User: The target is a phage tail protein from Burkholderiaceae: MRAQATGKRLAVKDRVPIAVDPPPPTRAELANAKRAQRDAALKATDWLVSRHQDEQLLGDGTTLTADQFATLLRYRQSLREASDLPGWPNAELPSPPPFAGAQPVATV

The starting antibody Fv is: VH: EVQLQESGPSLVKPSQTLSLTCSVTGDSVTSGYWNWIRKFPGNKLEYMGYISYSGSTWYNPSLESRISITRDTSKNQYYLQLNSVTTEDTATYFCARMKFGGGIDYWGQGTTLTVSS VL: QAVVTQESALTTSPGETVTLTCRSSTGADAEDFGANWVQEKPDHLFTGLIGGKGNRSPGVPARFSGSLIGDKAALTITGAQTEDEAIYFCALNVDGVLVFGGGTKLTVL

Folding the sequences together gives this model.
């Protein structure tokens, strides 16, 4: 079994190779990864904001209710402020509202 | 116009559970982040944790085995429970809001809780 | 064990500019997290001043500003007033935990 398939790397102990875990990420690396996740989450929901604003201007009703849109805006704002929260960068980012994560995203 | 007010007992015996209520007016606990902070004798502040607009929580690791923060959105209140208290938990306890880059902006007046046998 | 260090006391005069500083003993990732600044007046009257990105809390006068100076967070009061006499606490994110400093007693004479 290759150590690379399990996320391990090779090391040597007593002149025999063994599999070891990679070193843990530094705090700077964790923060950079979290910023990338935050930026991706904001970008993934930009279109929902644009659509709602377009629909309001058109006057033919909106796909999100006013309450759902307010929830989306609060979610996006909590993402922008994530680095100010206790637990940064270790804590999980805020989760998207169900209506923002329930739509199939073109992952393929 | 945003006001927070702590309430609860002023005396708790060692090994018991400390329970406090924060009543919020002028804002909703479903918006922003709702915190507990305590001030020890000697002017040391400790950040304890929060409950968010969505009900998610974060706890200071030093307290994580003992702390629980909950809310009741219909009463616009949130709560602190601290288990297995000792005399070292004697402090003035504050509830406070954190919202959108404004920091820990509105605080309650604080409630002093003594842990003594 | 992380310590957040503040000046224990500072004295200024009305109209002067004063800067309070706040620094972690173990180093914090200050790139994404500045200090939260709060003011304590007598009888446990706490008021937030500045959030982690330097934004003023609601109702805070424009004379209060937050910044990062190297590895320190700073609170600057431009044109101090007599009502600014208070204890000022900062809080920094140290290893994922929000840690308060010991507070700076500001006297305005």

Where does it sit on the target?

Expert: It covers a target helix running through Arg74, Ser78 and Asp84, the following loop from Leu85 to Trp88, and nearby Arg35. Target Pro86 lies against Tyr47, Tyr50, Trp58 and Met98 of the heavy chain (HC) and Leu98 of the light chain (LC). Numbering is sequential along each chain. Every structure and effect described here rests on a computed model of the interface, not on measurement.

User: What does HC Lys99 to Asn do?

Expert: This CDR-H3 lysine has no lasting contact with the target. The mutation is predicted to be deleterious, and the variant cannot be placed reliably. Direct contacts do not explain the loss.

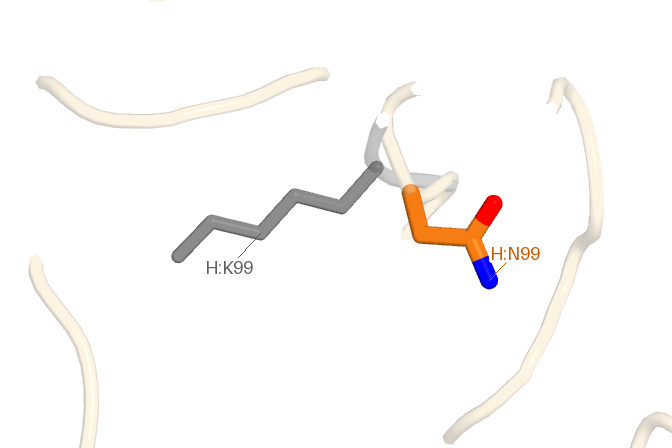
HC Lys99 to Asn has no target residue near enough to draw; close-ups show old side chains in gray, new ones in orange and target residues in blue. Throughout, dashed lines are the polar contacts of just the one model drawn; the text goes by what most predictions agree on, which may be fewer bonds.

User: How about LC Phe33 to His with LC Gly96 to Tyr?

Expert: The phenylalanine rests on target Asp84, and the glycine makes a backbone-to-backbone hydrogen bond with target Gly87. Predicted binding is weaker, with no dependable arrangement of the complex. Tyrosine may crowd that close backbone approach, though either mutation could be responsible.

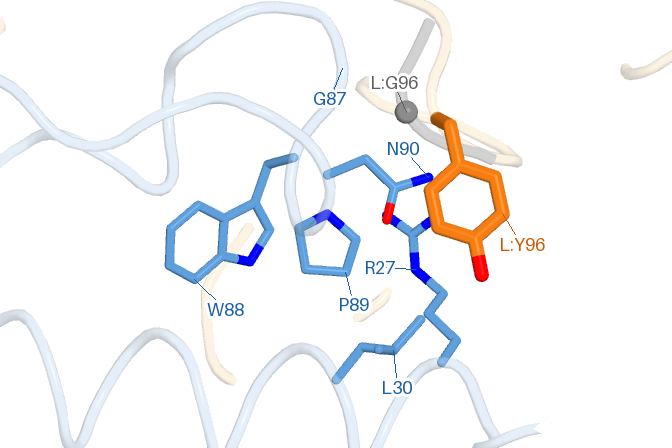
LC Gly96 to Tyr is shown with target Arg27, Gly87, Trp88 and Asn90.

User: And HC Trp58 to Tyr with LC Phe33 to Gln?

Expert: The tryptophan covers target Pro86 and Gly87, while the phenylalanine meets Asp84. The pair is predicted to be neutral and is not kept. Tyrosine covers the same residues, suggesting that a smaller aromatic ring can serve. Glutamine makes no persistent contact, and LC Asp95 gains a backbone hydrogen bond to target Asn90.

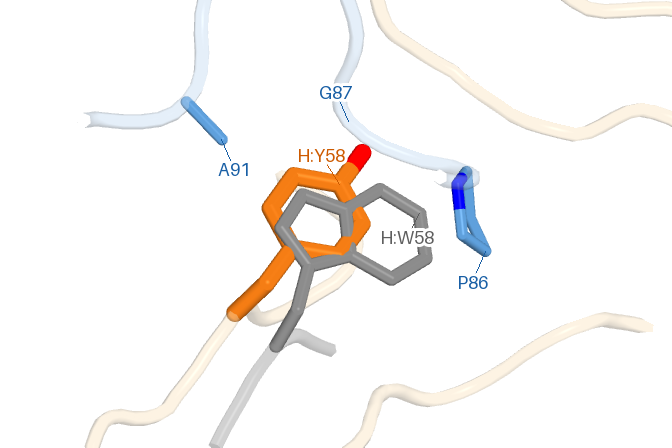
HC Trp58 to Tyr appears beside target Pro86, Gly87 and Ala91.

User: What happens with LC Asn93 to Asp?

Expert: This CDR-L3 asparagine hydrogen-bonds to the backbone of target Trp88. The result is a large predicted loss, leaving the binding position uncertain. Aspartate lacks the amide's hydrogen-bond donor, and its negative charge probably suits neither the nearby backbone carbonyls nor target Asp84.

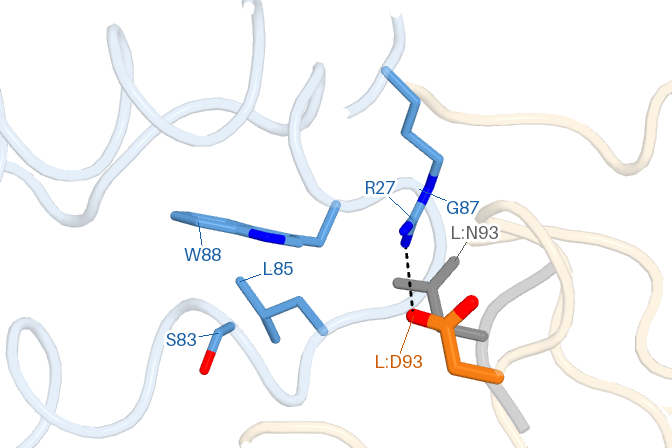
LC Asn93 to Asp is drawn with target Ser83, Leu85, Gly87 and Trp88.

User: What about LC Gly96 to Arg?

Expert: The glycine pairs its backbone with that of target Gly87. Replacing it is predicted to be severely damaging, and no convincing complex emerges. As with tyrosine, a plausible reason is that a bulky side chain cannot fit where the backbones meet.

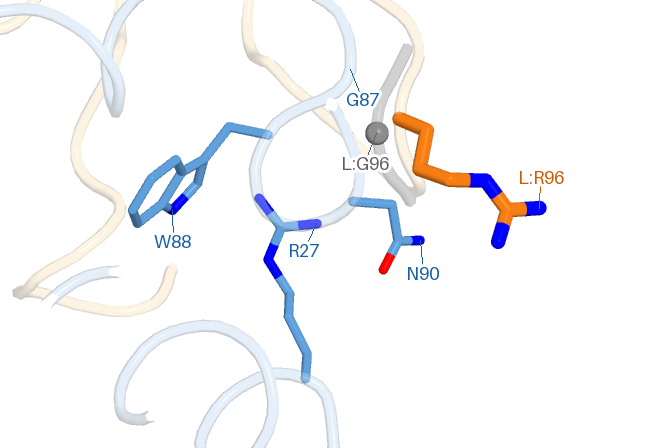
LC Gly96 to Arg is shown near target Arg27, Gly87, Trp88 and Asn90.

User: How does HC Phe100 to Leu with LC Asn93 to Thr fare?

Expert: The phenylalanine lies against target Gln77, and the asparagine bonds to the Trp88 backbone. The modelled interface deteriorates, and the antibody has no clear placement. Leucine may cover less of the helix, or threonine may miss the backbone bond; the effects cannot be separated.

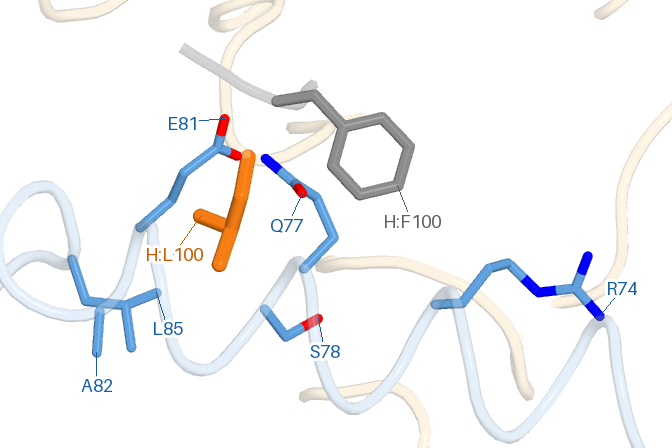
HC Phe100 to Leu appears with target Arg74, Gln77, Ser78 and Glu81.

User: And LC Lys53 to Tyr with LC Leu98 to Phe?

Expert: The lysine touches target Asp84 but sits near the like charge of Arg38, while the leucine touches Pro86. This variant is predicted to be deleterious, and its contacts are uncertain. Any relief from charge repulsion may be outweighed by losing a positive charge near Asp84 or by crowding Pro86.

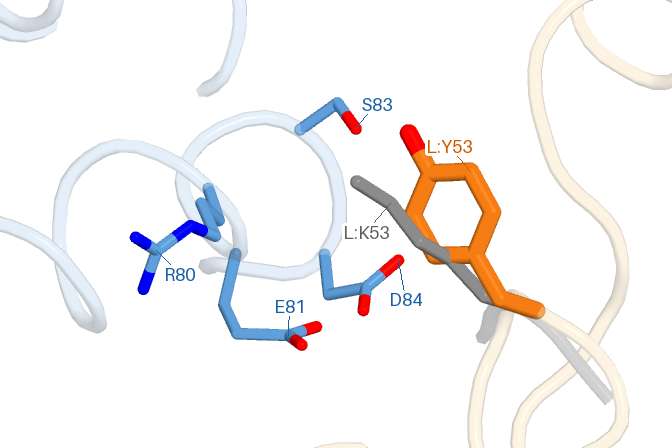
LC Lys53 to Tyr, overlaid on the earlier design's pose, is shown with target Arg80, Glu81, Ser83 and Asp84.

User: What of HC Ser31 to Asn with LC Gly52 to Asp?

Expert: The serine hydrogen-bonds to target Arg74, and the glycine just grazes Asp84. Predicted binding is weaker, without a reliable geometry, so the starting sequence remains the working design. A new carboxylate beside Asp84 could be repelled, although that mutation is not tested alone.

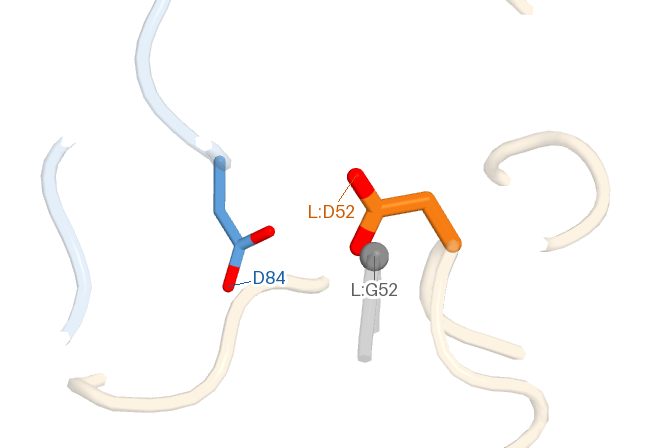
LC Gly52 to Asp is drawn beside target Asp84.

User: What follows from LC Gly34 to Ser with LC Asn93 to Leu?

Expert: The glycine has no regular partner, and the asparagine holds the backbone of target Trp88. The pair is predicted to be beneficial and becomes the working design. Serine hydrogen-bonds to target Asp84, while leucine fits against Asp84 and Leu85. Around them, LC Lys53 forms a salt bridge with Asp84, LC Asp32 hydrogen-bonds to Trp88, and LC Glu31 meets target Arg35, though LC Leu98 leaves Pro86. A hydroxyl for the carboxylate and a nonpolar neighbour for Leu85 seem to suit this patch, but the credit belongs to the pair.

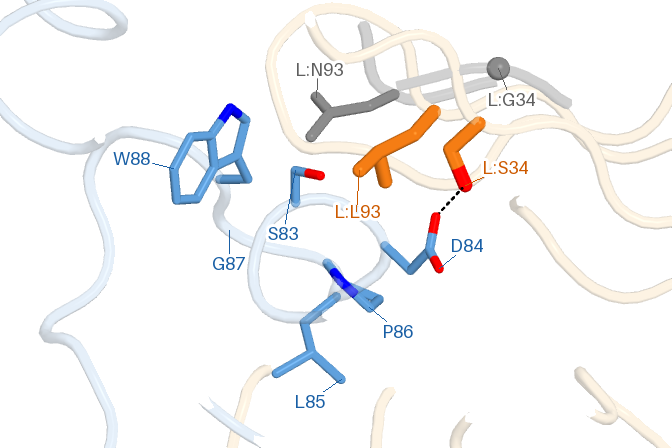
LC Asn93 to Leu and LC Gly34 to Ser appear with target Ser83 through Trp88.

User: How about HC Tyr33 to Met with LC Ser34 to Leu?

Expert: The tyrosine contacts target Leu85, and the serine bonds to Asp84. This is a predicted loss. Methionine still reaches Leu85, but leucine finds no stable partner. LC Glu31 and LC Asp32 let go of target Arg35, despite added HC packing on target Pro86 and Pro94. Disruption of the LC polar contacts is a likely cause.

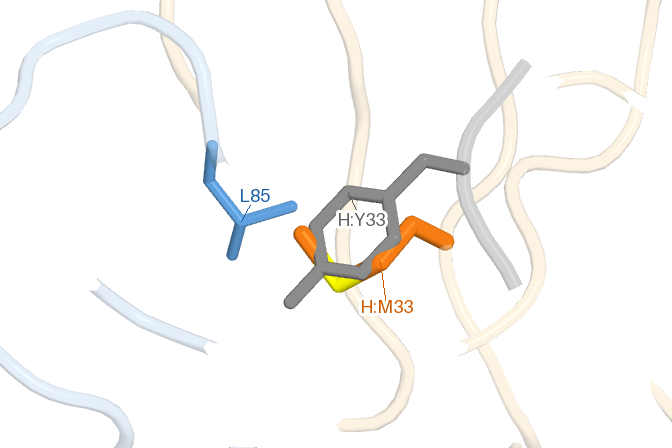
HC Tyr33 to Met is shown beside target Leu85.

User: And HC Phe100 to Trp with HC Gly101 to Ser?

Expert: The phenylalanine now lies on target Gln77 and Glu81, and the glycine backbone bonds to Glu81. The variant is predicted to be tolerated, with no advantage, and is not adopted. Tryptophan spreads over target Arg74, Gln77 and Ser78, while serine only brushes Gln77 and Glu81. Broader packing may offset the lost Glu81 bond and lost CDR-L3 contacts.

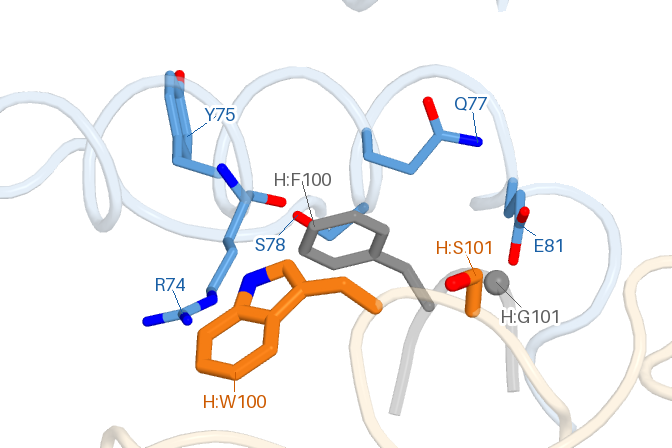
HC Phe100 to Trp and HC Gly101 to Ser, with the old binder overlaid on the new pose, appear near target Arg74, Gln77, Ser78 and Glu81.

User: What does LC Asp32 to Asn with LC Leu93 to Ile do?

Expert: The aspartate forms a salt bridge with target Arg35, bonds to Trp88 and touches Ser83; the leucine meets Asp84 and Leu85. The modelled interface deteriorates. Isoleucine keeps the same partners, but asparagine engages only Ser83. That points to the missing negative charge, without excluding a cost from isoleucine's different branching.

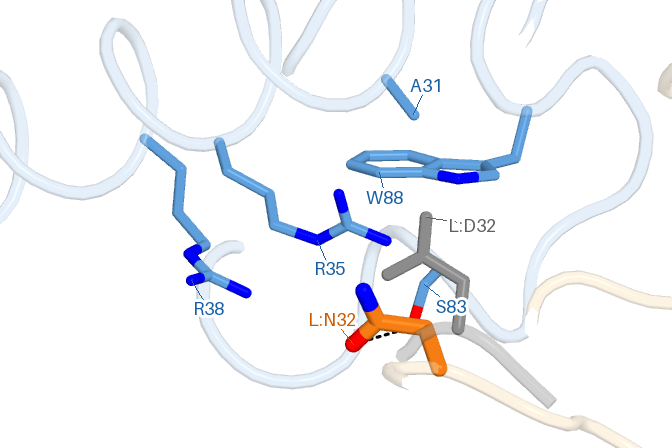
LC Asp32 to Asn is drawn with target Arg35, Arg38, Ser83 and Trp88.

User: What about HC Tyr33 to Phe with LC Asp32 to Phe?

Expert: The tyrosine sits on target Leu85, while the aspartate engages Arg35, Ser83 and Trp88. Together the mutations are predicted to be damaging. HC Phe33 retains Leu85, but LC Phe32 touches only target Asp84, against which LC Ser34 no longer packs. The likelier cost is at LC position 32, where a phenyl ring supplies neither the salt bridge nor the hydrogen bond.

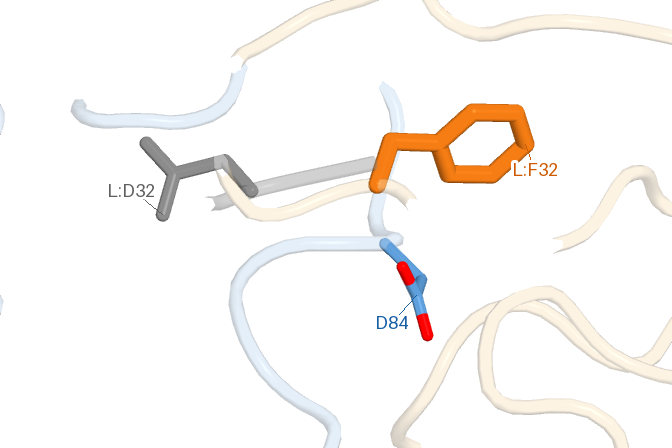
LC Asp32 to Phe, with the old binder overlaid on the new pose, is shown beside target Asp84.

User: And LC Val97 to Pro?

Expert: This valine makes no sustained target contact. Predicted binding is stronger, and the proline joins the working design. It has no steady partner either, yet LC Asp95 gains a backbone hydrogen bond to target Asn90, HC Met98 meets target Pro86, and HC Tyr53 reaches target Arg74. Proline restricts backbone motion, so it may hold CDR-L3 in a favorable shape.

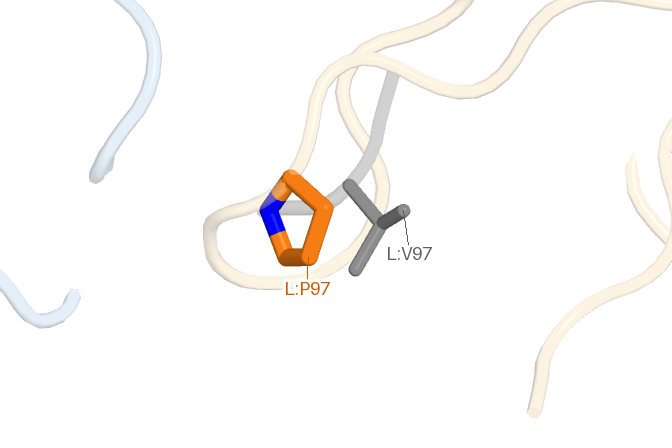
LC Val97 to Pro is shown with no target residue close enough to draw.

User: How does HC Gly32 to Leu with HC Tyr53 to Phe fare?

Expert: The glycine has no consistent contact; the tyrosine lies on target Arg74 and Ser78 and hydrogen-bonds to the latter. The modelled interface improves, and both mutations enter the working design. Phenylalanine gives up that bond but adds target Tyr75 to its packing, while leucine finds no lasting partner. HC Ser31 gains a backbone bond to Arg74, whereas HC Gly101 loses its bond to target Glu81. A less polar ring may fit the helix better, or leucine may reshape CDR-H1; neither is tested alone.

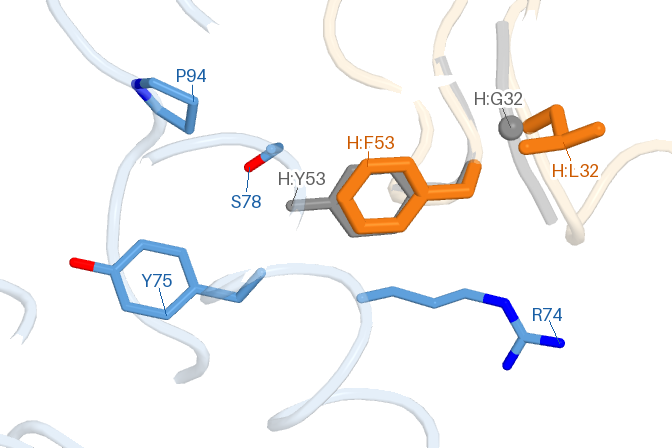
HC Tyr53 to Phe and HC Gly32 to Leu appear with target Arg74, Tyr75, Ser78 and Pro94.

User: What happens with LC Glu31 to Met and LC Asp32 to Thr?

Expert: Both acids form salt bridges with target Arg35, and the aspartate also pairs with Arg27 and bonds to Trp88. Predicted binding is far weaker. Neither replacement holds on to the target, and other LC contacts with target Ser83, Arg27 and Trp88 disappear. Removing both charges probably unmoors this edge of the interface.

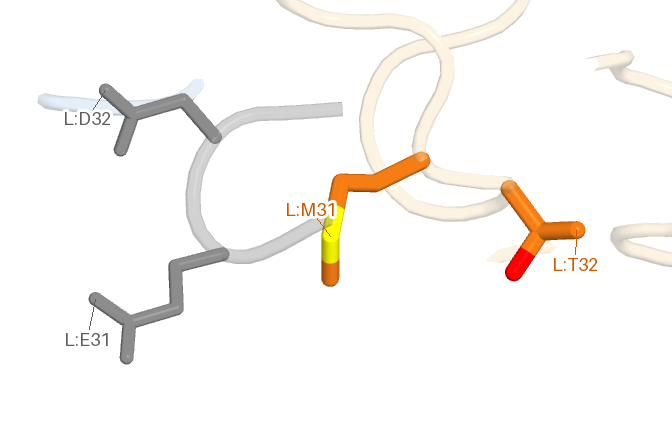
LC Asp32 to Thr and LC Glu31 to Met are shown with the old binder overlaid on the new pose and no target residue near enough to draw.

User: And HC Gly102 to Ala with LC Glu31 to Asp?

Expert: The glycine skims target Asp84 and Leu85, and the glutamate pairs with Arg35. The outcome is a large predicted loss. Alanine has no stable contact, and aspartate scarcely reaches Arg35, although LC Leu98 regains target Pro86. The shorter acid may be unable to span the gap, and alanine's methyl group may disturb CDR-H3; either could dominate.

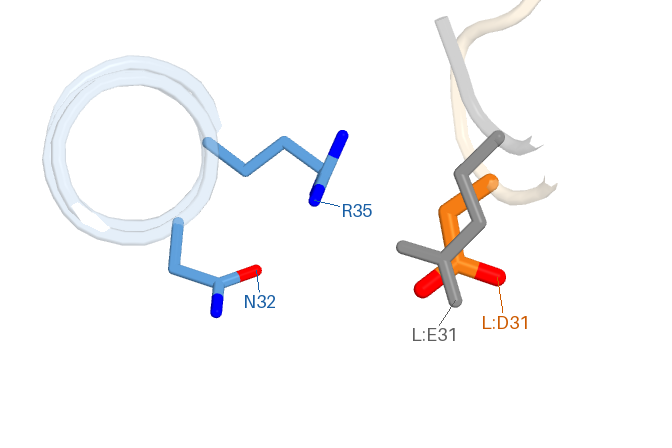
LC Glu31 to Asp is drawn with target Asn32 and Arg35.

User: Which design is best overall?

Expert: It is the working design carrying HC Gly32 to Leu, HC Tyr53 to Phe, LC Gly34 to Ser, LC Asn93 to Leu and LC Val97 to Pro. Its predicted binding is far stronger than at the start, and its interface is modelled with confidence.

Its sequence is: VH: EVQLQESGPSLVKPSQTLSLTCSVTGDSVTSLYWNWIRKFPGNKLEYMGYISFSGSTWYNPSLESRISITRDTSKNQYYLQLNSVTTEDTATYFCARMKFGGGIDYWGQGTTLTVSS VL: QAVVTQESALTTSPGETVTLTCRSSTGADAEDFSANWVQEKPDHLFTGLIGGKGNRSPGVPARFSGSLIGDKAALTITGAQTEDEAIYFCALLVDGPLVFGGGTKLTVL

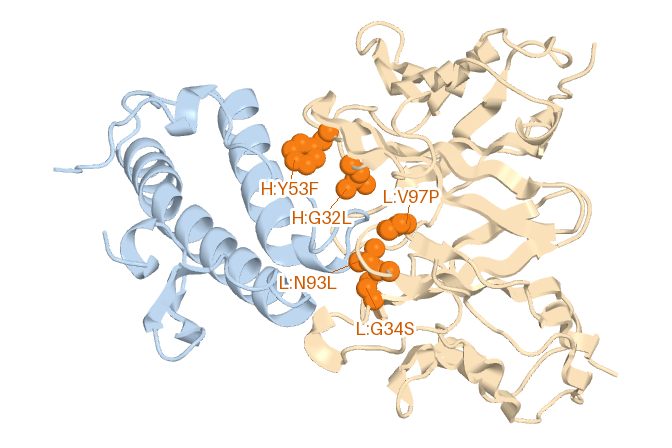
The whole final complex shows the target in pale blue and the binder in pale orange, with side chains that differ from the start as orange spheres.

User: What does this target want from a binder?

Expert: The predictions favor acids facing target Arg27 and Arg35, supplied by LC Glu31, Asp32 and Asp95. Target Asp84 suits a small hydrogen-bond donor and a positive charge, here LC Ser34 and Lys53. Target Leu85 and Pro86 take aromatic and nonpolar cover from HC Tyr33, Tyr47, Tyr50, Trp58 and Met98, plus LC Leu93. The target helix from Arg74 to Glu81 suits aromatic rings at HC positions 53 and 100. In CDR-L3, the models favor LC Gly96 for backbone pairing, with proline beside it.

They disfavor bulk at LC position 96, aspartate at LC position 93 and asparagine in place of HC Lys99. With less certainty, because the mutations come in pairs, they also argue against neutralizing LC Asp32, shortening or neutralizing LC Glu31, enlarging LC Ser34 or HC Gly102, and placing an acid beside target Asp84.